Student: What surface of the target does this binder cover?

Tutor: A mostly helical patch, with hydrophobic side chains among charged ones, on a co-chaperone DjlA N-terminal domain-containing protein from Actinomycetes. All structures and binding effects here are computed, not measured.

Student: The target sequence is: MALWDRLKESASTMQAQLTAKKNDLTSGAFRDASMAMCALVAAADGTVDAAERQRVAQLIATNEVLRNFDADDLRRRFDANVDKLTADFAFGKVSVLQEVAKAKKKPAEARAVIQIGIVIGGADGDFDKDEQAVVREACFALDLPPHEFDL

The starting minibinder, 93 residues long, is: SNKNKMTEEEEEHFPPNVEFLKDQIDSMENYLDDPDLIRERTRFLASLIKGMAKSDEAYSKLLEVVEKYIDEKIKKNPKWKEVKELLLSFLSQ

Folding the sequences together gives this model.
């Protein structure tokens, strides 16, 4: 099995696990952490282009778990996190990781945030090392071992 | 008690605050016997410290708080000595 086939298979598995628990994923902390996670993945190389913004917009519009929240509100929250990352990546990343950490209190929510990061990062089989690195940092912010997610 | 929290002036380094750093340090306790993971987490901690500080003065104050916090952990578990050495190494690049 090719590497990118394994990455797509992992993302599909993560999405199935998310969908199975979607009714428990309704808190503001999870909402905020999820949009911060998406922003970290989108800006993993320090910039955010139109393709990355479109990928997150598609996730917001179609993902079963994110449909628990208002789509316009999610996009505004994603954009606010991206703005911090593009203004000053080093300082902004610490701020955005604190948003991720909002989901730390409930382990099920914390795991779901990482699963969203893997879903958005691995959807097209192009989960590169920069994207994997920010998801690993999010694991640390949430006090989760990366190996739990094959990272 | 108040040693574990920074003043409001330190919190004006928007965001994050020192409580986030202390939480990250606390969580590292469970990984002191995993050399690869503890090295990675220590590098992450260094990156957080560098990202939070907007000036040399802010950096020096933040590092002083972090070093004192880790020194208390060393008193209880000497394995933190290697973490502190590694942290200072990453901060010096």
């Amino acid at each position: 099995m090719a590497l990118w086939d394994r990455l797509k298979e992992s993302a599909s598995t993560m999405q199935a696990q998310l969908t199975a628990k979607k009714n428990d994923l309704t808190s503001g902390a999870f909402r905020d952490a999820s949009m911060a996670m998406c922003a970290l993945v989108a800006a993993a190389d320090g910039t955010v282009d139109a393709a990355e913004r479109q990928r997150v917009a598609q996730l917001i519009a179609t993902n079963e778990v994110l449909r628990n929240f208002d789509a316009d509100d999610l996009r505004r929250r994603f954009d606010a996190n991206v703005d911090k990352l593009t203004a000053d990546f080093a300082f902004g990343k610490v701020s955005v990781l604190q948003e991720v950490a909002k989901a730390k209190k409930k382990p099920a929510e914390a795991r779901a945030v990482i699963q969203i990061g893997i879903v958005i990062g691995g959807a097209d089989g192009d989960f590169d090392k920069d994207e994997q690195a920010v998801v690993r940092e999010a694991c640390f912010a949430l006090d989760l071992p990366p190996h739990e997610f094959d990272l | 008690s108040n040693k574990n929290k920074m003043t409001e002036e330190e919190e004006e380094h928007f965001p994050p605050n020192v409580e986030f750093l202390k939480d990250q340090i606390d969580s590292m306790e469970n990984y002191l016997d995993d050399p690869d993971l503890i090295r990675e987490r220590t590098r992450f901690l260094a990156s957080l410290i560098k990202g939070m500080a907007k000036s040399d003065e802010a950096y020096s104050k933040l590092l002083e708080v972090v070093e004192k916090y880790i020194d208390e952990k060393i008193k209880k578990n000497p394995k933190w000595k290697e973490v502190k050495e590694l942290l200072l190494s990453f901060l010096s690049q």

How do they meet?

Tutor: On binder helix 1, F20 rests against target V94, L97, Q98 and A141. On binder helix 2, L37, E40, R41 and F44 gather around target F140, while L48 and M52 meet target V94. This design is the current lead, and each mutant is made from the lead of the moment and compared with it.

Student: I'm considering H13G+E40Q. Does it bind better or worse?

Tutor: Neither; predicted binding is about the same. On helix 1, H13 only grazes target F91, and glycine lets go. Q40 loses the salt bridge to target R136 but still leans on F140, so that bridge seems dispensable. The lead stays.

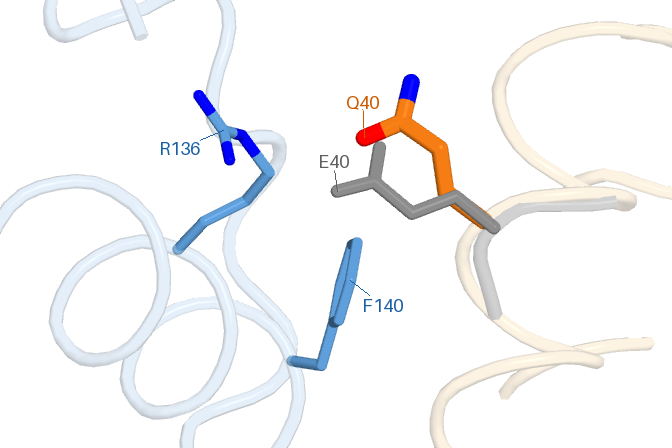
E40Q beside target R136 and F140, with the old side chain gray, the new one orange and target residues blue. Throughout, dashed lines are the polar contacts of just the one model drawn; the description keeps to bonds found in a majority of the models.

Student: Can I order Q24A+F44T without losing binding?

Tutor: No, binding is predicted to drop. Q24, on helix 1, brushes target F140 and A141, while F44 lies against L97, E137 and F140. The mutant docks differently, with both new residues on target F91. Losing the aromatic ring may unseat helix 2, though Q24A could contribute.

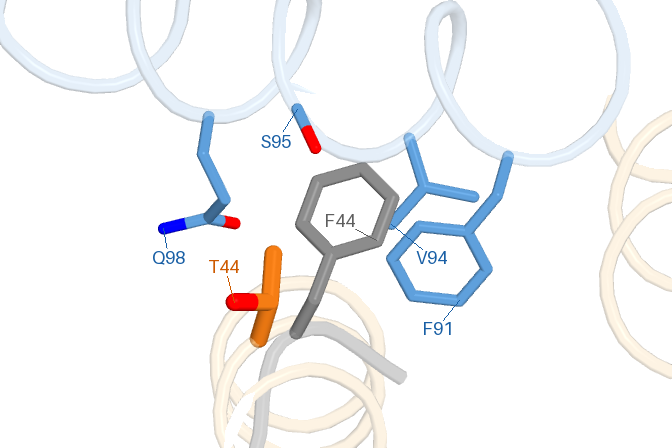
F44T with target F91, V94, S95 and Q98, the old binder superimposed on the new pose.

Student: What does N17Q+F20L do to the interaction?

Tutor: It loosens it, in the model. Position 17, on helix 1, skims target Q98 either way. L20 only just reaches V94 and Q98 and leaves L97 and A141, suggesting leucine cannot fill the ring's space. A new hydrogen bond from binder Q24 to the target F140 backbone doesn't compensate.

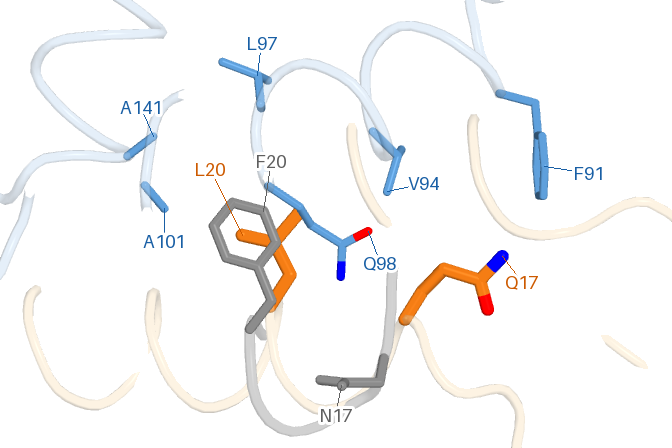
F20L and N17Q with target F91, V94, L97, Q98, A101 and A141.

Student: Is F20A+S27G better or worse than the current lead?

Tutor: Far worse, by prediction. A20 gives up the ring's packing, and G27, on helix 1, loses serine's contact with target D143. The target F140 backbone trades its hydrogen bond with binder R41 for one with Q24. Lost hydrophobic contact is a likely cause, and glycine may also weaken the helix.

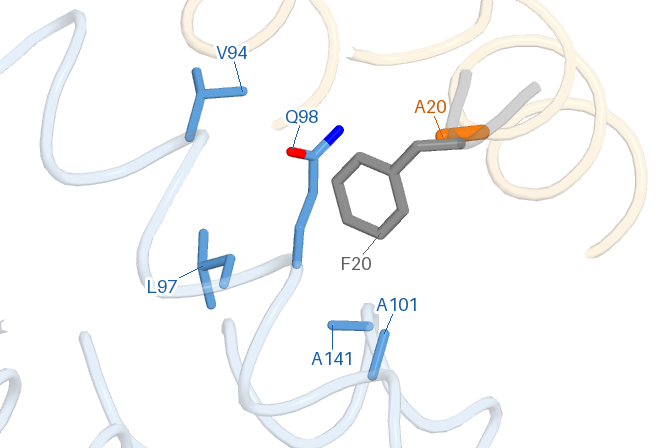
F20A with target V94, L97, Q98, A101 and A141.

Student: Is Q24H+L48R safe to order?

Tutor: No, expect a large loss of binding. The mutant has no reliable docking, so its contacts can't be read. L48 originally sits on target V94, where a charge would plausibly be unwelcome, but histidine near target F140 and A141 may also matter.

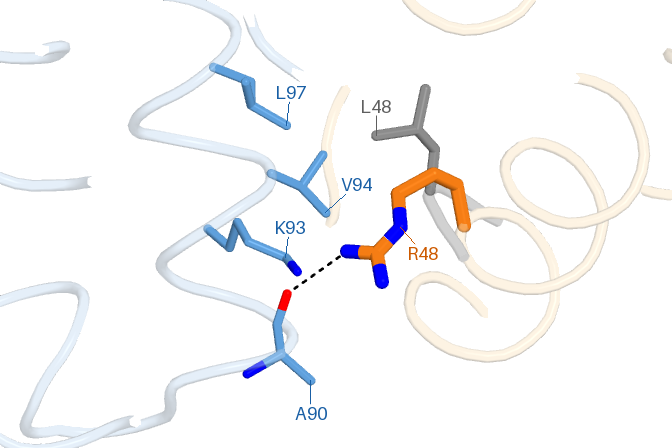
L48R with target A90, K93, V94 and L97.

Student: How does F44Y+G51P affect the interaction?

Tutor: The modelled interaction holds. Y44 keeps target E137 and F140 but leaves L97. On helix 2, P51 settles against target A90 and F91, which glycine only grazes. Binder D23 and S27 gain polar links to target K104, and Q24 to the A141 backbone, while F20 slips off V94 and A141. Gains and losses may cancel, and the lead stays.

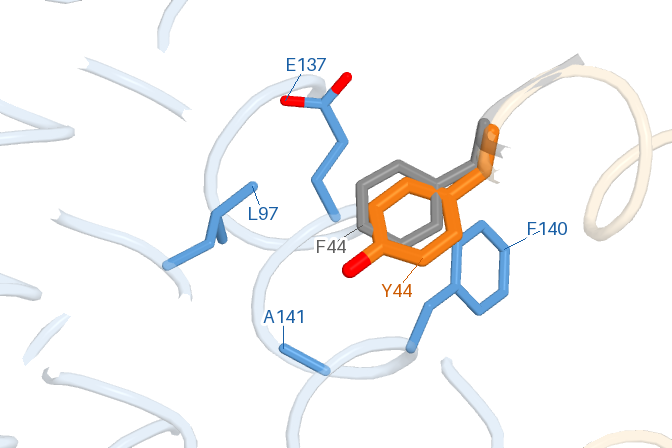
F44Y with target L97, E137, F140 and A141.

Student: Would F20Y+K54E bind better or worse?

Tutor: Much worse, as computed. Y20 retains only target Q98, and E54, in a loop, all but loses lysine's contact with target F91. The added hydroxyl may suit the hydrophobic patch poorly, though the charge reversal could share the blame.

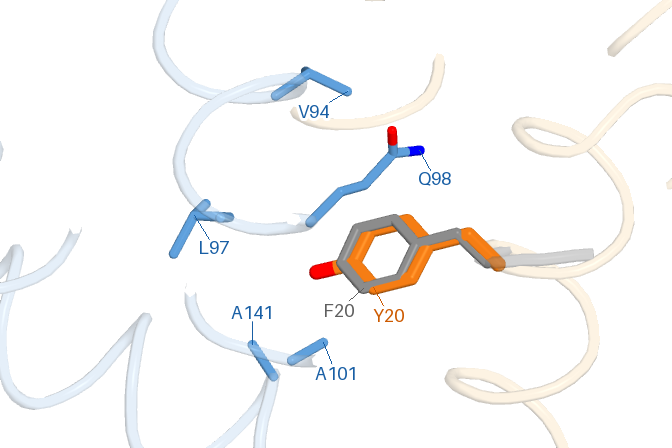
F20Y with target V94, L97, Q98, A101 and A141.

Student: Can I order Q24E+R41E without worry?

Tutor: Yes, predicted binding holds steady. E24 brushes target F140 and A141 as glutamine does. E41 still rests on F140 but loses arginine's hydrogen bond to that backbone and its salt bridge with target D143. Binder S27 gains a hydrogen bond to target K104, perhaps compensating. Neither change is kept.

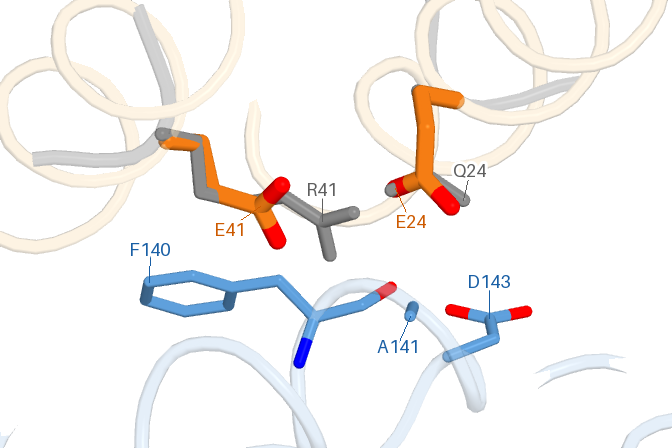
R41E and Q24E with target F140, A141 and D143.

Student: Tell me what L37V+F44K does.

Tutor: It greatly loosens the predicted interaction, leaving no dependable placement. Both original residues press on target F140. Valine shortens one, and lysine replaces the other's ring with a flexible, charged chain, probably undermining that hydrophobic cluster.

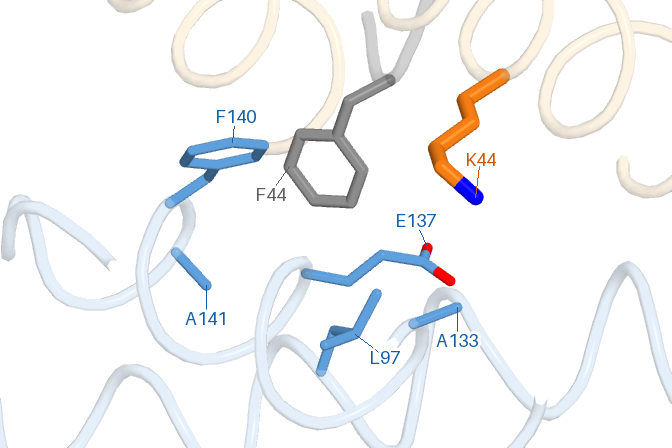
F44K with target L97, A133, E137, F140 and A141.

Student: How does S27H+S47R compare with the current lead?

Tutor: About the same, in the prediction. H27 stays against target D143 and adds hydrogen bonds to K104 and the F140 backbone. On helix 2, R47 turns a faint contact with target E137 into a salt bridge. But binder R41 loses its bridge to D143, so these polar links may simply trade off. The lead stays.

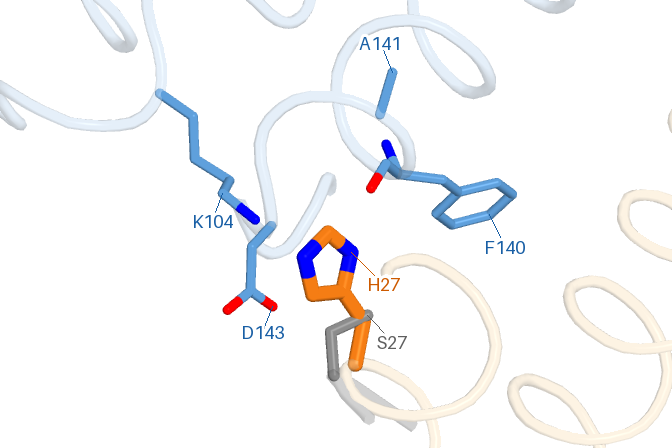
S27H with target K104, F140, A141 and D143.

Student: Could I order R41E+F44Y and keep binding?

Tutor: No, computed binding falls sharply. The binder can't be placed with confidence, so contacts don't explain it. Each change appears in an earlier neutral mutant; perhaps altering both neighbours of target F140 this way is too much.

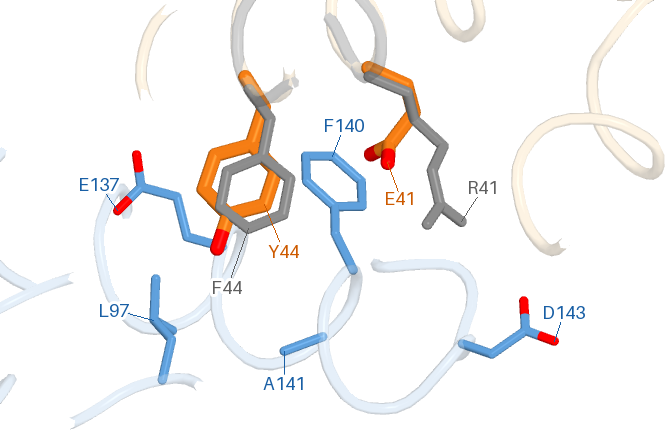
F44Y and R41E with target L97, E137, F140, A141 and D143, the mutant superimposed on the earlier design's pose.

Student: What happens to the interaction with S27D+F44Y?

Tutor: It is predicted to tighten, and this becomes the current lead. D27 forms a salt bridge with target K104, despite staying beside the negative D143. Y44 exchanges target L97 for A141, keeping E137 and F140. Binder D23 also pairs with K104, and Q24 nestles against A141, hydrogen bonding to its backbone. That apparently outweighs F20 leaving V94 and A141, and L37 leaving F140, though neither change can take the credit alone.

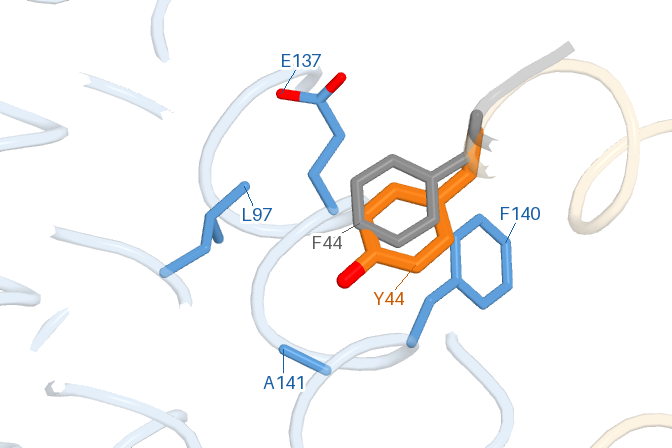
F44Y with target L97, E137, F140 and A141.

Student: Does Y44W+L48F bind better or worse than that new lead?

Tutor: Far worse, the model says. W44 hydrogen bonds to target E137 but leaves A141, F48 presses on V94 and L97 where leucine now only grazes, and binder N17 bonds to Q98. Yet F20 loses L97, D23 its bridge to K104, and Q24 its packing on A141. The bulkier rings may push helix 1 out of place.

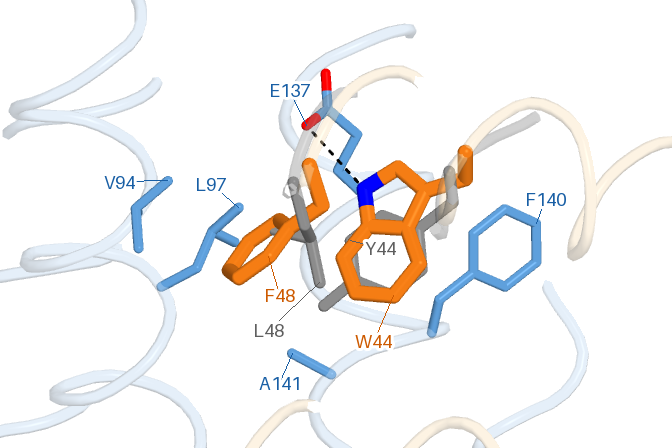
Y44W and L48F with target V94, L97, E137, F140 and A141.

Student: Is N17D+Y44G a safe order?

Tutor: No, binding is expected to weaken. D17 swaps packing on target V94 for a hydrogen bond to Q98, while G44 abandons E137, F140 and A141. Binder L37 regains F140, but D23 loses its bridge to K104 and Q24 its hold on A141. The ring may help position those neighbours.

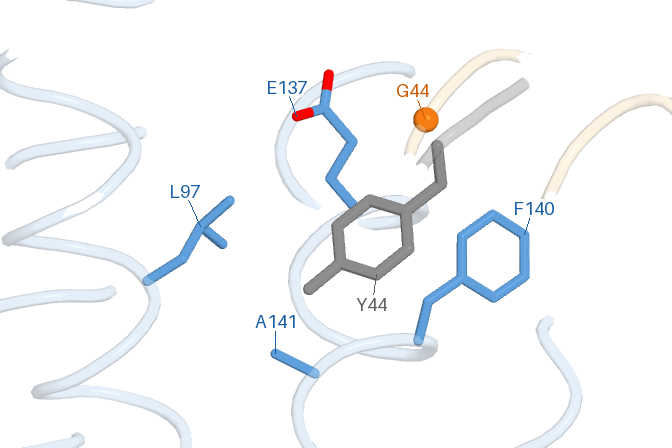
Y44G with target L97, E137, F140 and A141.

Student: What does P16E+R41A do?

Tutor: It tightens the modelled interaction and becomes the current lead. On helix 1, E16 brushes target Q98, where proline by now has no stable contact. A41 gives up the salt bridge to target D143 but stays on F140. Binder E9 and H13 come to rest on target F91, and N17 hydrogen bonds to Q98, so the gain may come from helix 1 seating better.

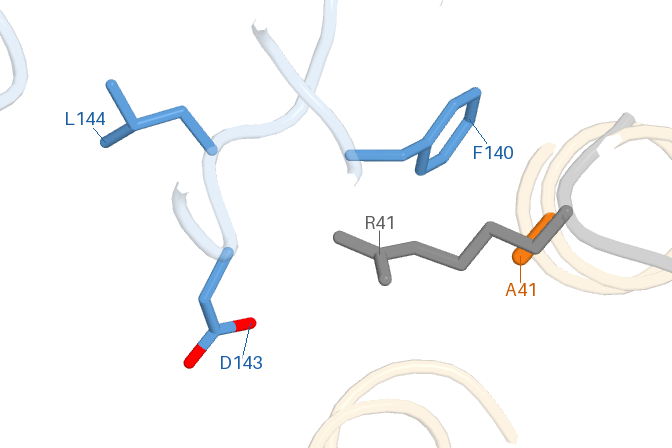
R41A with target F140, D143 and L144.

Student: Would E9I+E40W be better or worse?

Tutor: Neither; predicted binding barely moves, and the lead stays. I9 lies on target F91 as glutamate does. W40 keeps target F140 and adds R136, while binder D27 loses its packing on K104. Extra hydrophobic bulk here seems to buy little.

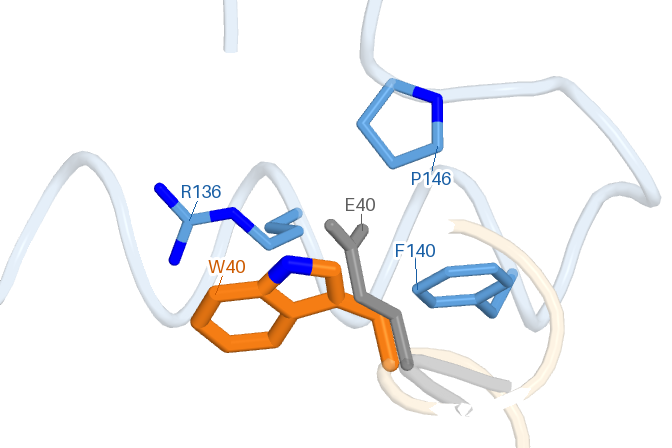
E40W with target R136, F140 and P146.

Student: Can I order Q24S+L48F without losing binding?

Tutor: No, a steep drop is predicted, with no trustworthy docking to inspect. Serine may be too short for glutamine's bond to the target A141 backbone, and phenylalanine may crowd V94 and L97. Both mutants carrying L48F fare badly, but neither isolates it.

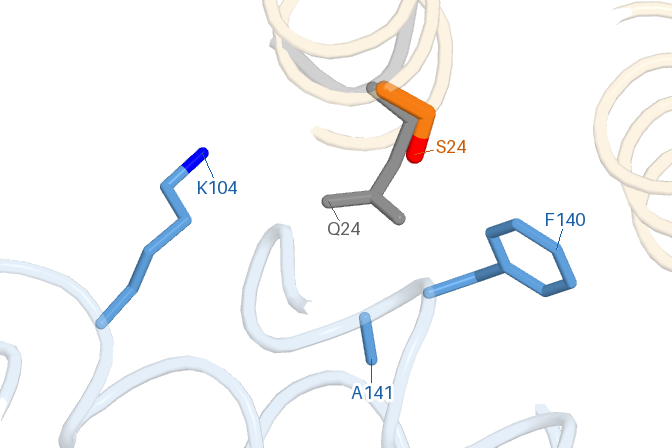
Q24S with target K104, F140 and A141, the mutant superimposed on the earlier design's pose.

Student: Which design comes out best overall?

Tutor: The one carrying P16E+S27D+R41A+F44Y, predicted to bind far better than the start, with a confidently modelled interface. Its sequence is: SNKNKMTEEEEEHFPENVEFLKDQIDDMENYLDDPDLIREATRYLASLIKGMAKSDEAYSKLLEVVEKYIDEKIKKNPKWKEVKELLLSFLSQ

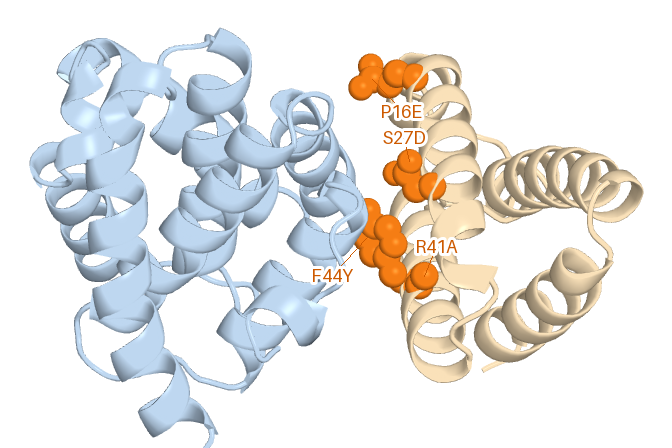
The final complex, with the target pale blue, the binder pale orange and side chains that differ from the start as orange spheres.

Student: So what does this target want from a binder?

Tutor: Since the changes come in pairs, single positions are inferences. On the binder, the predictions favor phenylalanine at 20, against target L97, Q98 and A101, and tyrosine or phenylalanine at 44, against E137 and F140. They favor aspartates at 23 and 27 facing target K104, glutamine at 24 reaching the A141 backbone, and leucine at 48. Alanine suffices at 41, and the salt bridges from 40 and 41 appear optional.

They disfavor shrinking F20 or adding a hydroxyl to it, placing a small, charged or oversized residue at 44, putting arginine or phenylalanine at 48, and combining E41 with Y44.